# Editing a nanobody against a DUF3168 domain protein

A glutamate stands on one strand of this DUF3168 domain-containing protein, a negative charge beside a patch of valines and isoleucines. That mixed surface, with its neighboring loops, was the site for a nanobody design run.

Target sequence: MLLSEVREYLKTKIECPQWYIGKIDATKEQCIGIYSIRGPRNHIALGGLENTSYSTKAISILVHWGKNANIAEQKAQEVFNVLFGQDAVIGGKRVIDFKMITTEPIGVGTDKNNIYEYVIEVNIIHER

Starting nanobody: EVQLVESGGGLVQAGGSLRLSCVASGITYPLRRMAWYRQPPGNERDWVATILGERTDYADSVKGRFTVSRDNAKNTLYLQMNSLEPEDTATYYCWDLFLDIWGQGTLVTVSS

Here is the predicted structure of the unmutated complex.
């Protein structure tokens, strides 16, 4: 499952002026970045589905959303809610479960431009 | 340019303690989502701990012995390592997910 396929799915549910993959442009007041969670000997849970019919895509979503704390939190919650407990087809593959790594949006403060940021992390368990 | 620099490694006897630091320079925001990894001699890098905002997670092998924390005013990530054992001997690296950058590492040697 590609990050671009996840982006296209999220675009159908969430209004956002600018989407990024693997980065953000911090000069934008409102944007969302989508990242693969990876590293050497990846620590991401294998999803508990260890057969060949399912795969897990672990992602981090960075919500970078303006100078009003309440608006930014509401936007982050909106992003969380379009995942948690929802049925979906992404990239033509059925999503079995959105297993939330973060049980709520995690506030990570503001950048130098006083833009509030939240992080949502999820394992997307999907058909191969 | 954003750089991560680890420090605080050294030689310590089993049962001892060390505190590692990862100083981030050139960052224009607080530390968001960072991790510690370690590379034992002759082996691959293994995940140790993650910090995301106030949330922390640890590998089973270090739970209860290691604590990750941060000081956003100093742009510094810490790893407090207690009850060190010879199997903790490794080069320790910090990693920033959103920038996909690694520090150069700091060597920890635990002698029996």
């Amino acid at each position: 499952m590609l990050l671009s396929e996840v982006r296209e799915y999220l675009k159908t549910k969430i209004e956002c002026p600018q989407w990024y993959i693997g980065k953000i442009d911090a000069t934008k007041e409102q944007c969302i970045g989508i990242y693969s969670i990876r590293g050497p000997r990846n620590h991401i849970a294998l999803g508990g589905l260890e057969n060949t019919s399912y795969s897990t895509k672990a992602i981090s979503i960075l919500v970078h959303w303006g100078k009003n704390a309440n608006i930014a939190e509401q936007k982050a919650q909106e992003v969380f809610n379009v995942l948690f407990g929802q049925d979906a087809v992404i990239g033509g593959k059925r999503v079995i479960d959105f297993k939330m790594i973060t049980t709520e949006p995690i506030g990570v403060g503001t950048d130098k431009n006083n833009i509030y940021e939240y992080v949502i992390e999820v394992n997307i368990i999907h058909e191969r | 340019e954003v750089q991560l620099v680890e420090s605080g490694g050294g030689l310590v006897q089993a049962g001892g303690s060390l505190r590692l630091s990862c100083v981030a320079s050139g960052i224009t925001y607080p530390l968001r989502r960072m991790a510690w990894y370690r590379q034992p001699p002759g082996n691959e890098r293994d995940w140790v701990a993650t910090i995301l905002g106030e949330r922390t997670d640890y590998a089973d092998s270090v739970k209860g012995r290691f604590t990750v924390s941060r000081d956003n005013a100093k742009n510094t990530l810490y790893l407090q390592m207690n009850s060190l054992e010879p199997e903790d001997t490794a080069t320790y690296y910090c990693w920033d997910l959103f920038l996909d950058i690694w520090g150069q590492g700091t060597l920890v040697t635990v002698s029996s």

Every structure here was modelled, and every effect on binding came from a calculation rather than an experiment. Numbering runs sequentially along each chain, not by an antibody scheme.

The nanobody's three binding loops, CDR1 to CDR3, lay mainly against the target's strands, while its framework met the loop around target Pro40. A script chose the nanobody edits, applying each step to the best design so far, the current lead.

## Step 1: leucine 52 to tyrosine

Leu52, in CDR2, rested against target Ile106, Val119 and Glu121. The prediction flagged a large affinity loss. No reliable binding pose emerged, perhaps because a rigid aromatic ring was too bulky for this spot.

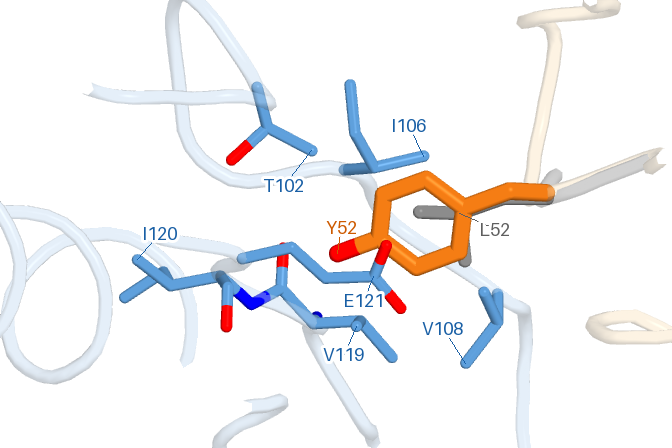
Leucine 52 to tyrosine, overlaid on the earlier pose near target Ile106, Val119 and Glu121, with the old side chain gray, the new one orange and the target blue. The close-ups each come from a single predicted structure, whose polar contacts are dashed; the description keeps to bonds found in a majority of the models.

## Step 2: proline 30 to valine, leucine 97 to tyrosine

Pro30 in CDR1 grazed target Thr110, and Leu97 in CDR3 leaned on target Ile37. Relative to the current lead, the pair was predicted to strongly disfavor complex formation. The nanobody had no dependable placement. A loosened CDR1 or a crowded CDR3 could have been responsible.

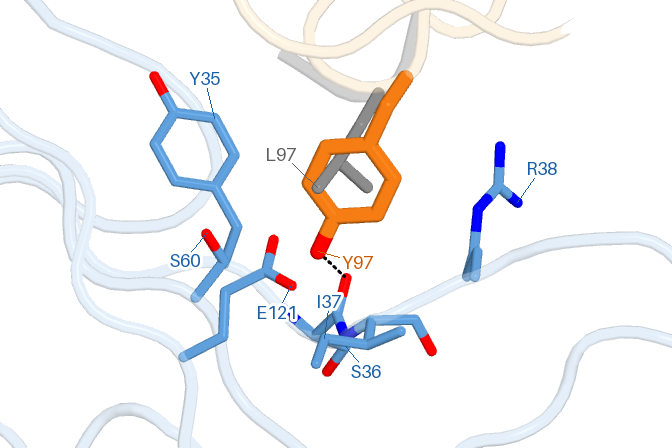
Leucine 97 to tyrosine near target Tyr35, Ile37 and Arg38.

## Step 3: tyrosine 29 to aspartate

Tyr29, in CDR1, lay against target Asp111. The edit increased predicted affinity, and the variant became the current lead.

Asp29 hydrogen-bonded to the backbone of target Lys112. Elsewhere, nanobody Arg55 gained contact with target Ile106, while nanobody Trp47 left target His43. A carboxylate is a good partner for a backbone amide, and that bond may have outweighed repulsion from Asp111.

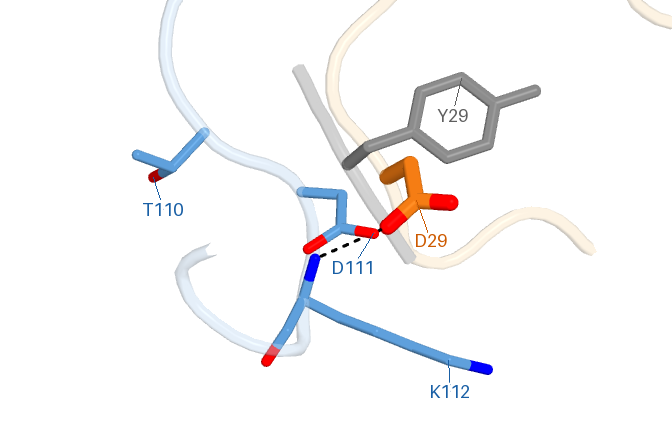
Tyrosine 29 to aspartate beside target Thr110, Asp111 and Lys112.

## Step 4: arginine 32 to glycine

Arg32, in CDR1, lay across target Val108 and formed a salt bridge with target Glu117. The glycine variant was expected to bind far more weakly than the current lead, and its pose was unresolved. Removing the side chain presumably cost both the packing and the charge pairing.

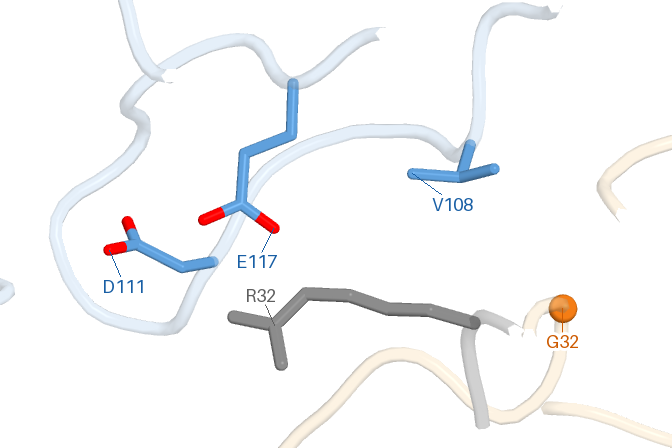
Arginine 32 to glycine near target Val108, Asp111 and Glu117.

## Step 5: glycine 53 to tyrosine, tryptophan 95 to glutamate

Gly53 in CDR2 skimmed target Ile106, Gly107 and Val108, while Trp95 in CDR3 covered target Ile37 and Arg38. The pair drew a flag for a large predicted affinity loss.

The nanobody docked differently, with Tyr53 against target Tyr35 and hydrogen-bonded to target Ser60. Glu95 found no lasting partner. Added bulk at one position or lost aromatic surface at the other might have undone the earlier arrangement.

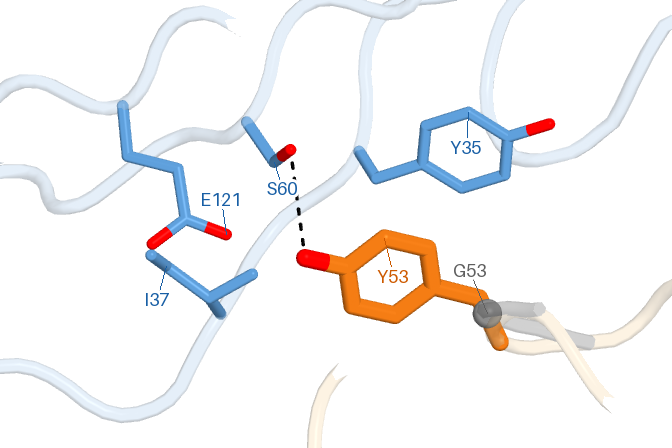
Glycine 53 to tyrosine near target Tyr35 and Ser60, with the old binder overlaid on the new pose.

## Step 6: arginine 32 to glycine, phenylalanine 98 to arginine

Arg32 engaged target Val108 and Glu117, and Phe98 in CDR3 nestled among target Tyr35, Leu62 and Val119. Together, the edits seemed in the model to work heavily against complex formation, leaving no credible pose. Gly32 had already done that alone, so the step said little about Arg98.

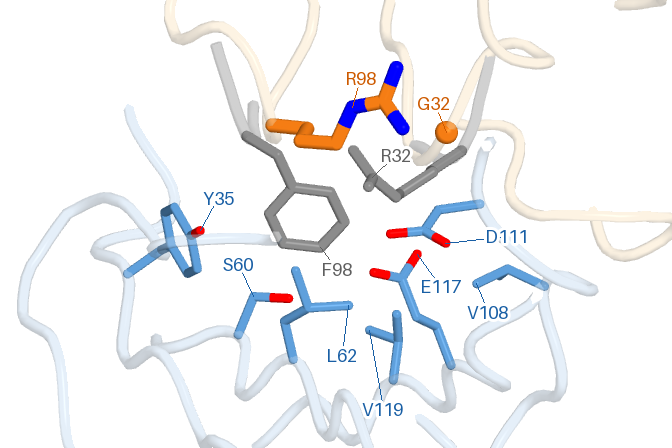
Arginine 32 to glycine and phenylalanine 98 to arginine, overlaid on the earlier pose near target Tyr35, Leu62, Val108 and Glu117.

## Step 7: phenylalanine 98 to threonine

Phe98's ring met the hydrophobic cluster of target Tyr35, Leu62 and Val119. The edit sharply decreased computed affinity, and the complex could not be modelled with confidence. Threonine was probably too short and polar to cover that cluster.

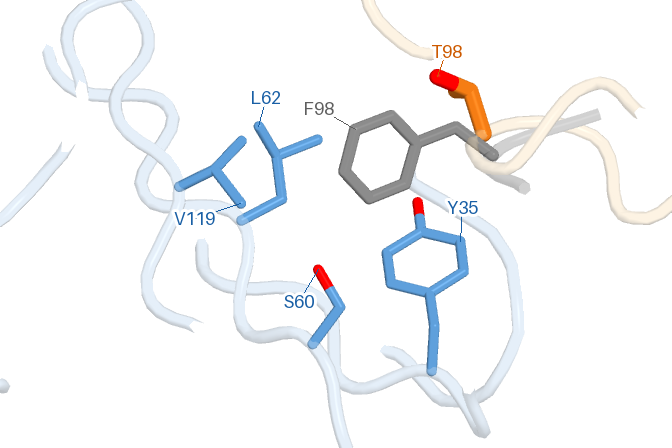
Phenylalanine 98 to threonine near target Tyr35, Leu62 and Val119.

## Step 8: glycine 53 to aspartate

Gly53 lay lightly against the target strand from Ile106 to Val108. The aspartate variant was predicted to bind much more weakly than the current lead. With no trustworthy pose, the cause was uncertain, but so close an approach may have left little room for a side chain.

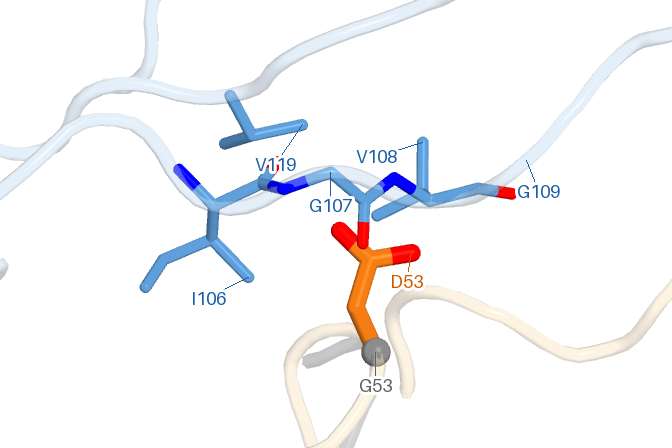
Glycine 53 to aspartate, overlaid on the earlier pose beside target Ile106, Gly107 and Val108.

## Step 9: glycine 53 to glutamate

Gly53 still brushed the same target strand. The model flagged a steep drop in affinity and again settled on no pose. Glutamate's extra reach apparently solved nothing, leaving both size and charge as suspects.

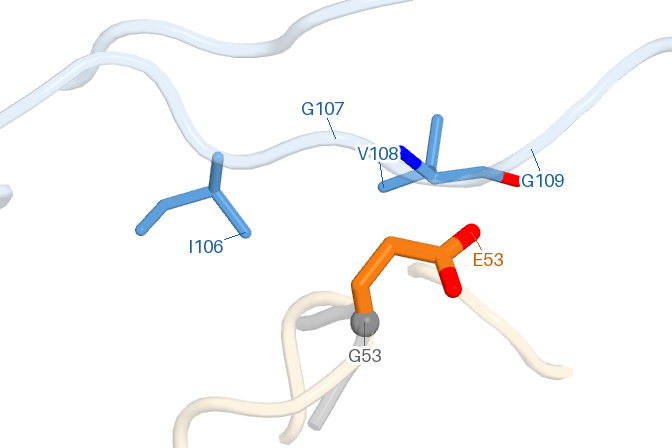
Glycine 53 to glutamate, overlaid on the earlier pose along target Ile106 to Gly109.

## Step 10: leucine 97 to glycine

In the current lead, Leu97 made only glancing contact with target Tyr35, Ser36, Ile37, Ser60 and Glu121. Relative to that design, glycine was computed to make complex formation far less favorable.

Gly97 held no stable contact, and the pose shifted. Nanobody Arg45 left target Pro40, and nanobody Arg55 left target Thr102. Leucine may have been filling space or steadying CDR3 more than its light contacts suggested.

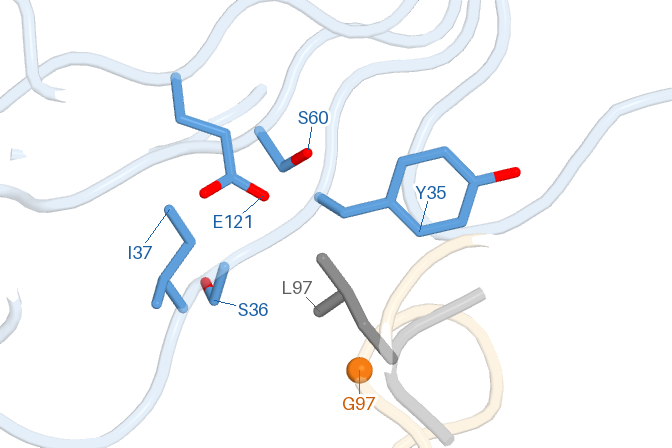
Leucine 97 to glycine near target Tyr35, Ser36 and Ile37.

## Step 11: glycine 53 to glutamine

Gly53 sat just within reach of target Ile106, Gly107 and Val108. Glutamine greatly lowered predicted affinity and yielded no convincing pose. Since it is neutral, charge alone could not explain the losses here. Tight space, or a backbone shape that suits glycine, fitted all the substitutions better.

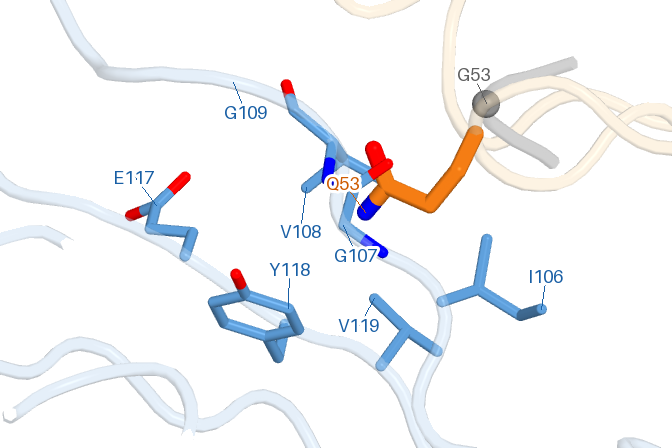
Glycine 53 to glutamine, overlaid on the earlier pose near target Ile106, Gly107 and Val108.

## Step 12: leucine 52 to methionine, phenylalanine 98 to isoleucine

Leu52 touched target Ile106, Val119 and Glu121, and Phe98 shared Val119 while also meeting target Tyr35 and Leu62. This variant was expected to bind far less well than the current lead, and its placement was unreliable. Both replacements were hydrophobic, suggesting that shape mattered at one or both positions.

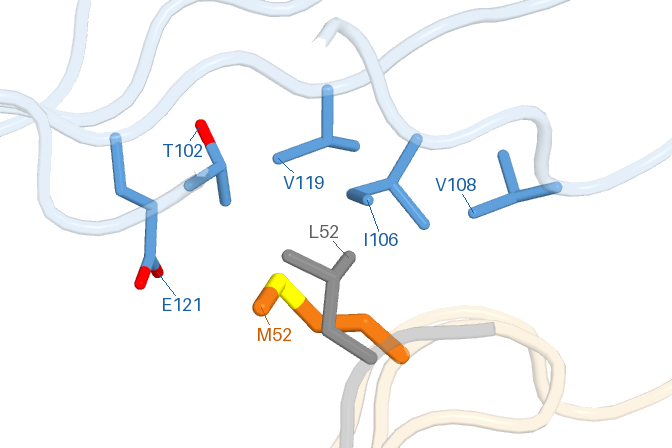
Leucine 52 to methionine near target Ile106, Val119 and Glu121.

## Step 13: leucine 52 to isoleucine, arginine 55 to lysine

Leu52 sat on target Ile106, Val119 and Glu121. Arg55, also in CDR2, lay on target Thr102 and Ile106 and hydrogen-bonded to the backbone of target Ile101. The prediction flagged an affinity gain, and both edits entered the current lead.

Ile52 kept leucine's partners, Lys55 retained only Ile106, and nanobody Tyr37 lost its packing on target Gly39. These contacts did not explain the gain, and neither edit could be credited alone.

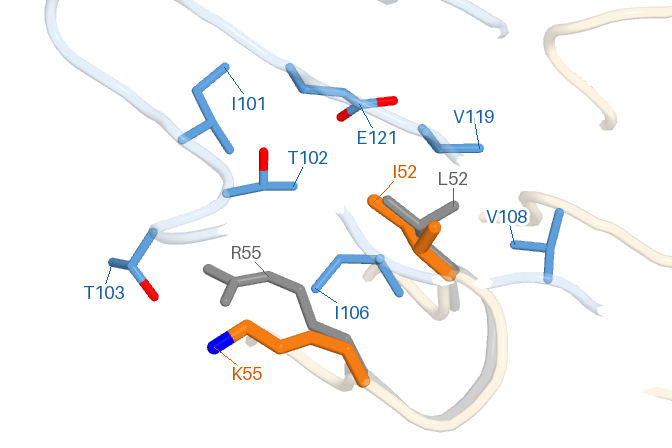
Leucine 52 to isoleucine and arginine 55 to lysine near target Ile101, Ile106, Val119 and Glu121.

## Step 14: isoleucine 52 to leucine, aspartate 57 to proline

Ile52 contacted target Ile106, Val119 and Glu121, while Asp57 in CDR2 grazed target His43. Relative to the current lead, the pair was predicted to disfavor complex formation.

Leu52 met the same partners, and Pro57 had no persistent contact. Isoleucine may have fitted better, or proline may have strained the backbone.

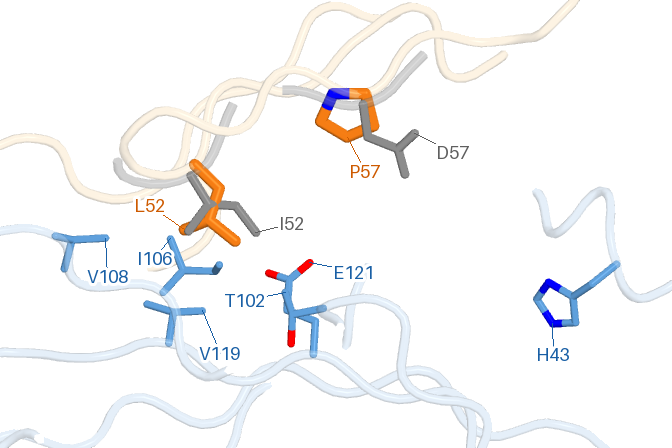
Isoleucine 52 to leucine and aspartate 57 to proline near target His43, Ile106 and Val119.

## Step 15: leucine 97 to arginine, phenylalanine 98 to isoleucine

Leu97 rested on target Ile37, and Phe98 on target Tyr35, Leu62 and Val119. The double edit cut modelled affinity severely, and no firm pose remained. Adding a charge and removing a ring were both plausible costs against this largely hydrophobic patch.

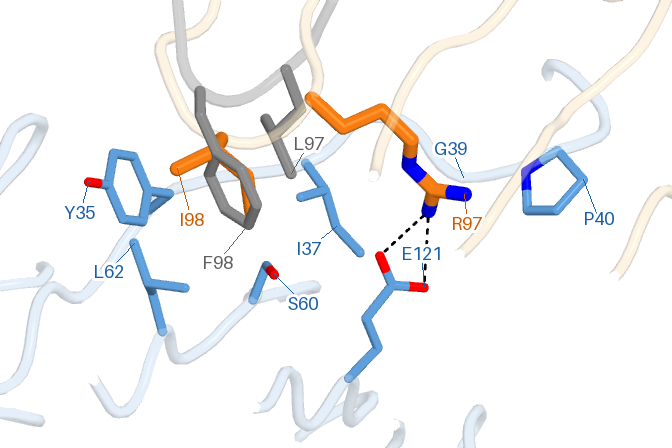
Leucine 97 to arginine and phenylalanine 98 to isoleucine near target Tyr35, Ile37 and Leu62.

## Step 16: aspartate 29 to threonine

Asp29 pressed against target Asp111, placing like charges close together. The threonine variant was predicted to bind far more weakly than the current lead, with no well-defined pose. Relieving the repulsion was apparently not enough, perhaps because threonine could not reproduce the bond to target Lys112 seen in step 3.

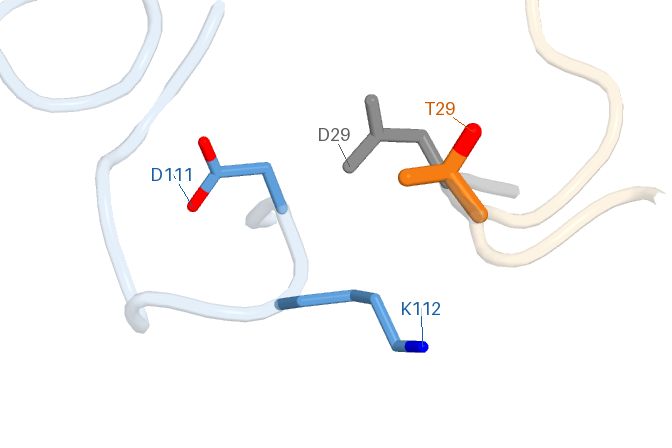
Aspartate 29 to threonine, overlaid on the earlier pose beside target Asp111 and Lys112.

## Step 17: leucine 97 to glutamine

Leu97 leaned on target Ile37. The calculation flagged a loss of affinity. Gln97 hydrogen-bonded to the backbone of target Ser36, and nanobody Phe98 gained contact with target Ser60. Those additions may not have repaid the cost of stripping water from a polar amide where leucine had sat.

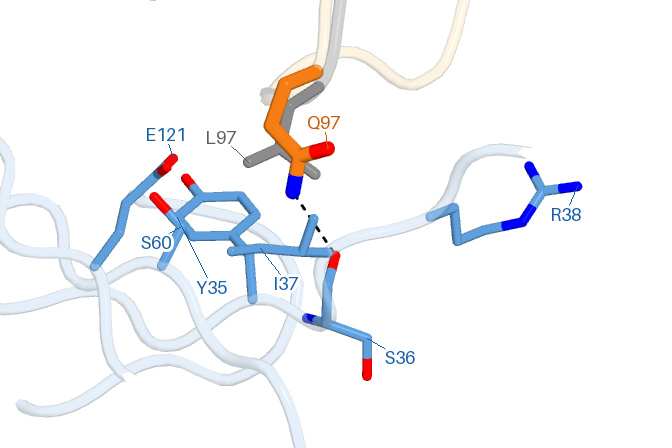
Leucine 97 to glutamine near target Ser36, Ile37 and Ser60.

## Step 18: arginine 33 to asparagine

Arg33, in CDR1, formed a salt bridge with target Glu121, the glutamate beside the hydrophobic patch. In the model, asparagine strongly disfavored complex formation relative to the current lead and left the pose undetermined. Short and neutral, it probably left Glu121 without a countercharge.

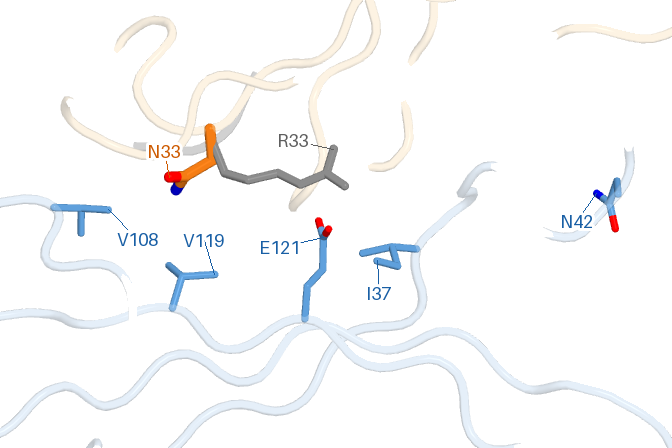
Arginine 33 to asparagine near target Val119 and Glu121.

## Step 19: arginine 32 to lysine

Arg32 touched target Leu62 and Val108 and paired with target Glu117. The edit raised predicted affinity, and the variant became the current lead.

Lys32 kept the Val108 contact and the salt bridge but no longer touched Leu62. Unlike glycine, it preserved both reach and charge. Its slimmer tip may have fitted more easily, though the contacts did not show why it surpassed arginine.

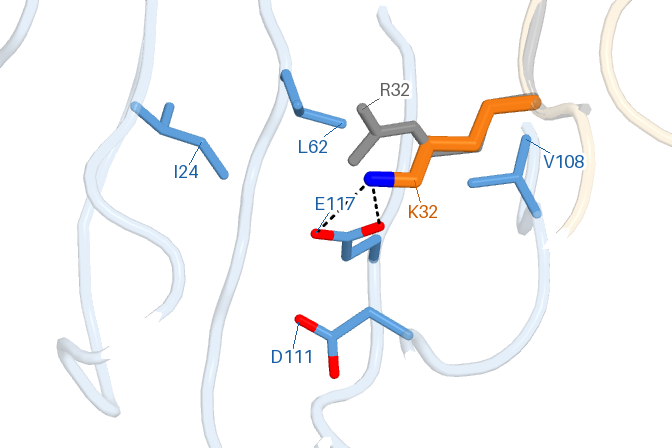
Arginine 32 to lysine near target Leu62, Val108 and Glu117.

## The final design

The best design carried tyrosine 29 to aspartate, arginine 32 to lysine, leucine 52 to isoleucine and arginine 55 to lysine. It was predicted to bind far better than the starting nanobody, with a confidently modelled interface.

Final nanobody: EVQLVESGGGLVQAGGSLRLSCVASGITDPLKRMAWYRQPPGNERDWVATIIGEKTDYADSVKGRFTVSRDNAKNTLYLQMNSLEPEDTATYYCWDLFLDIWGQGTLVTVSS

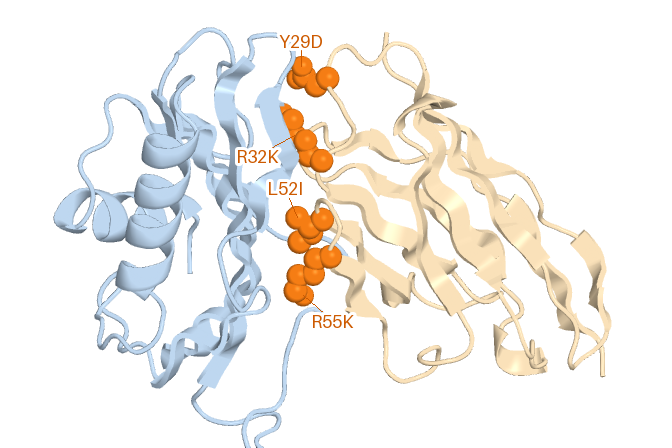
The final complex, with the target pale blue, the nanobody pale orange and side chains that differ from the start as orange spheres.

## What this target wants from a binder

The predictions favored long, positive side chains opposite the target's two glutamates: nanobody Lys32 for Glu117 and Arg33 for Glu121. At nanobody position 29, they favored aspartate, which reached the backbone of target Lys112 despite the nearby negative charge.

The hydrophobic center appeared to need closely fitted shapes. Nanobody Phe98 covered target Tyr35, Leu62 and Val119, with Leu97 alongside. Nanobody Ile52 and Lys55, favored as a pair, met target Ile106. At the edge, nanobody Trp95 and Asp100 engaged target Arg38, while framework Tyr37 and Arg45 met the adjoining loop, though none of these was tested alone.

The predictions argued against adding a side chain at nanobody position 53, placing tyrosine at 52, shrinking Phe98, trading Leu97 for glycine or a polar residue, and removing the charge at 29, 32 or 33. Even a lightly touching residue could matter, and a new hydrogen bond did not guarantee better predicted binding.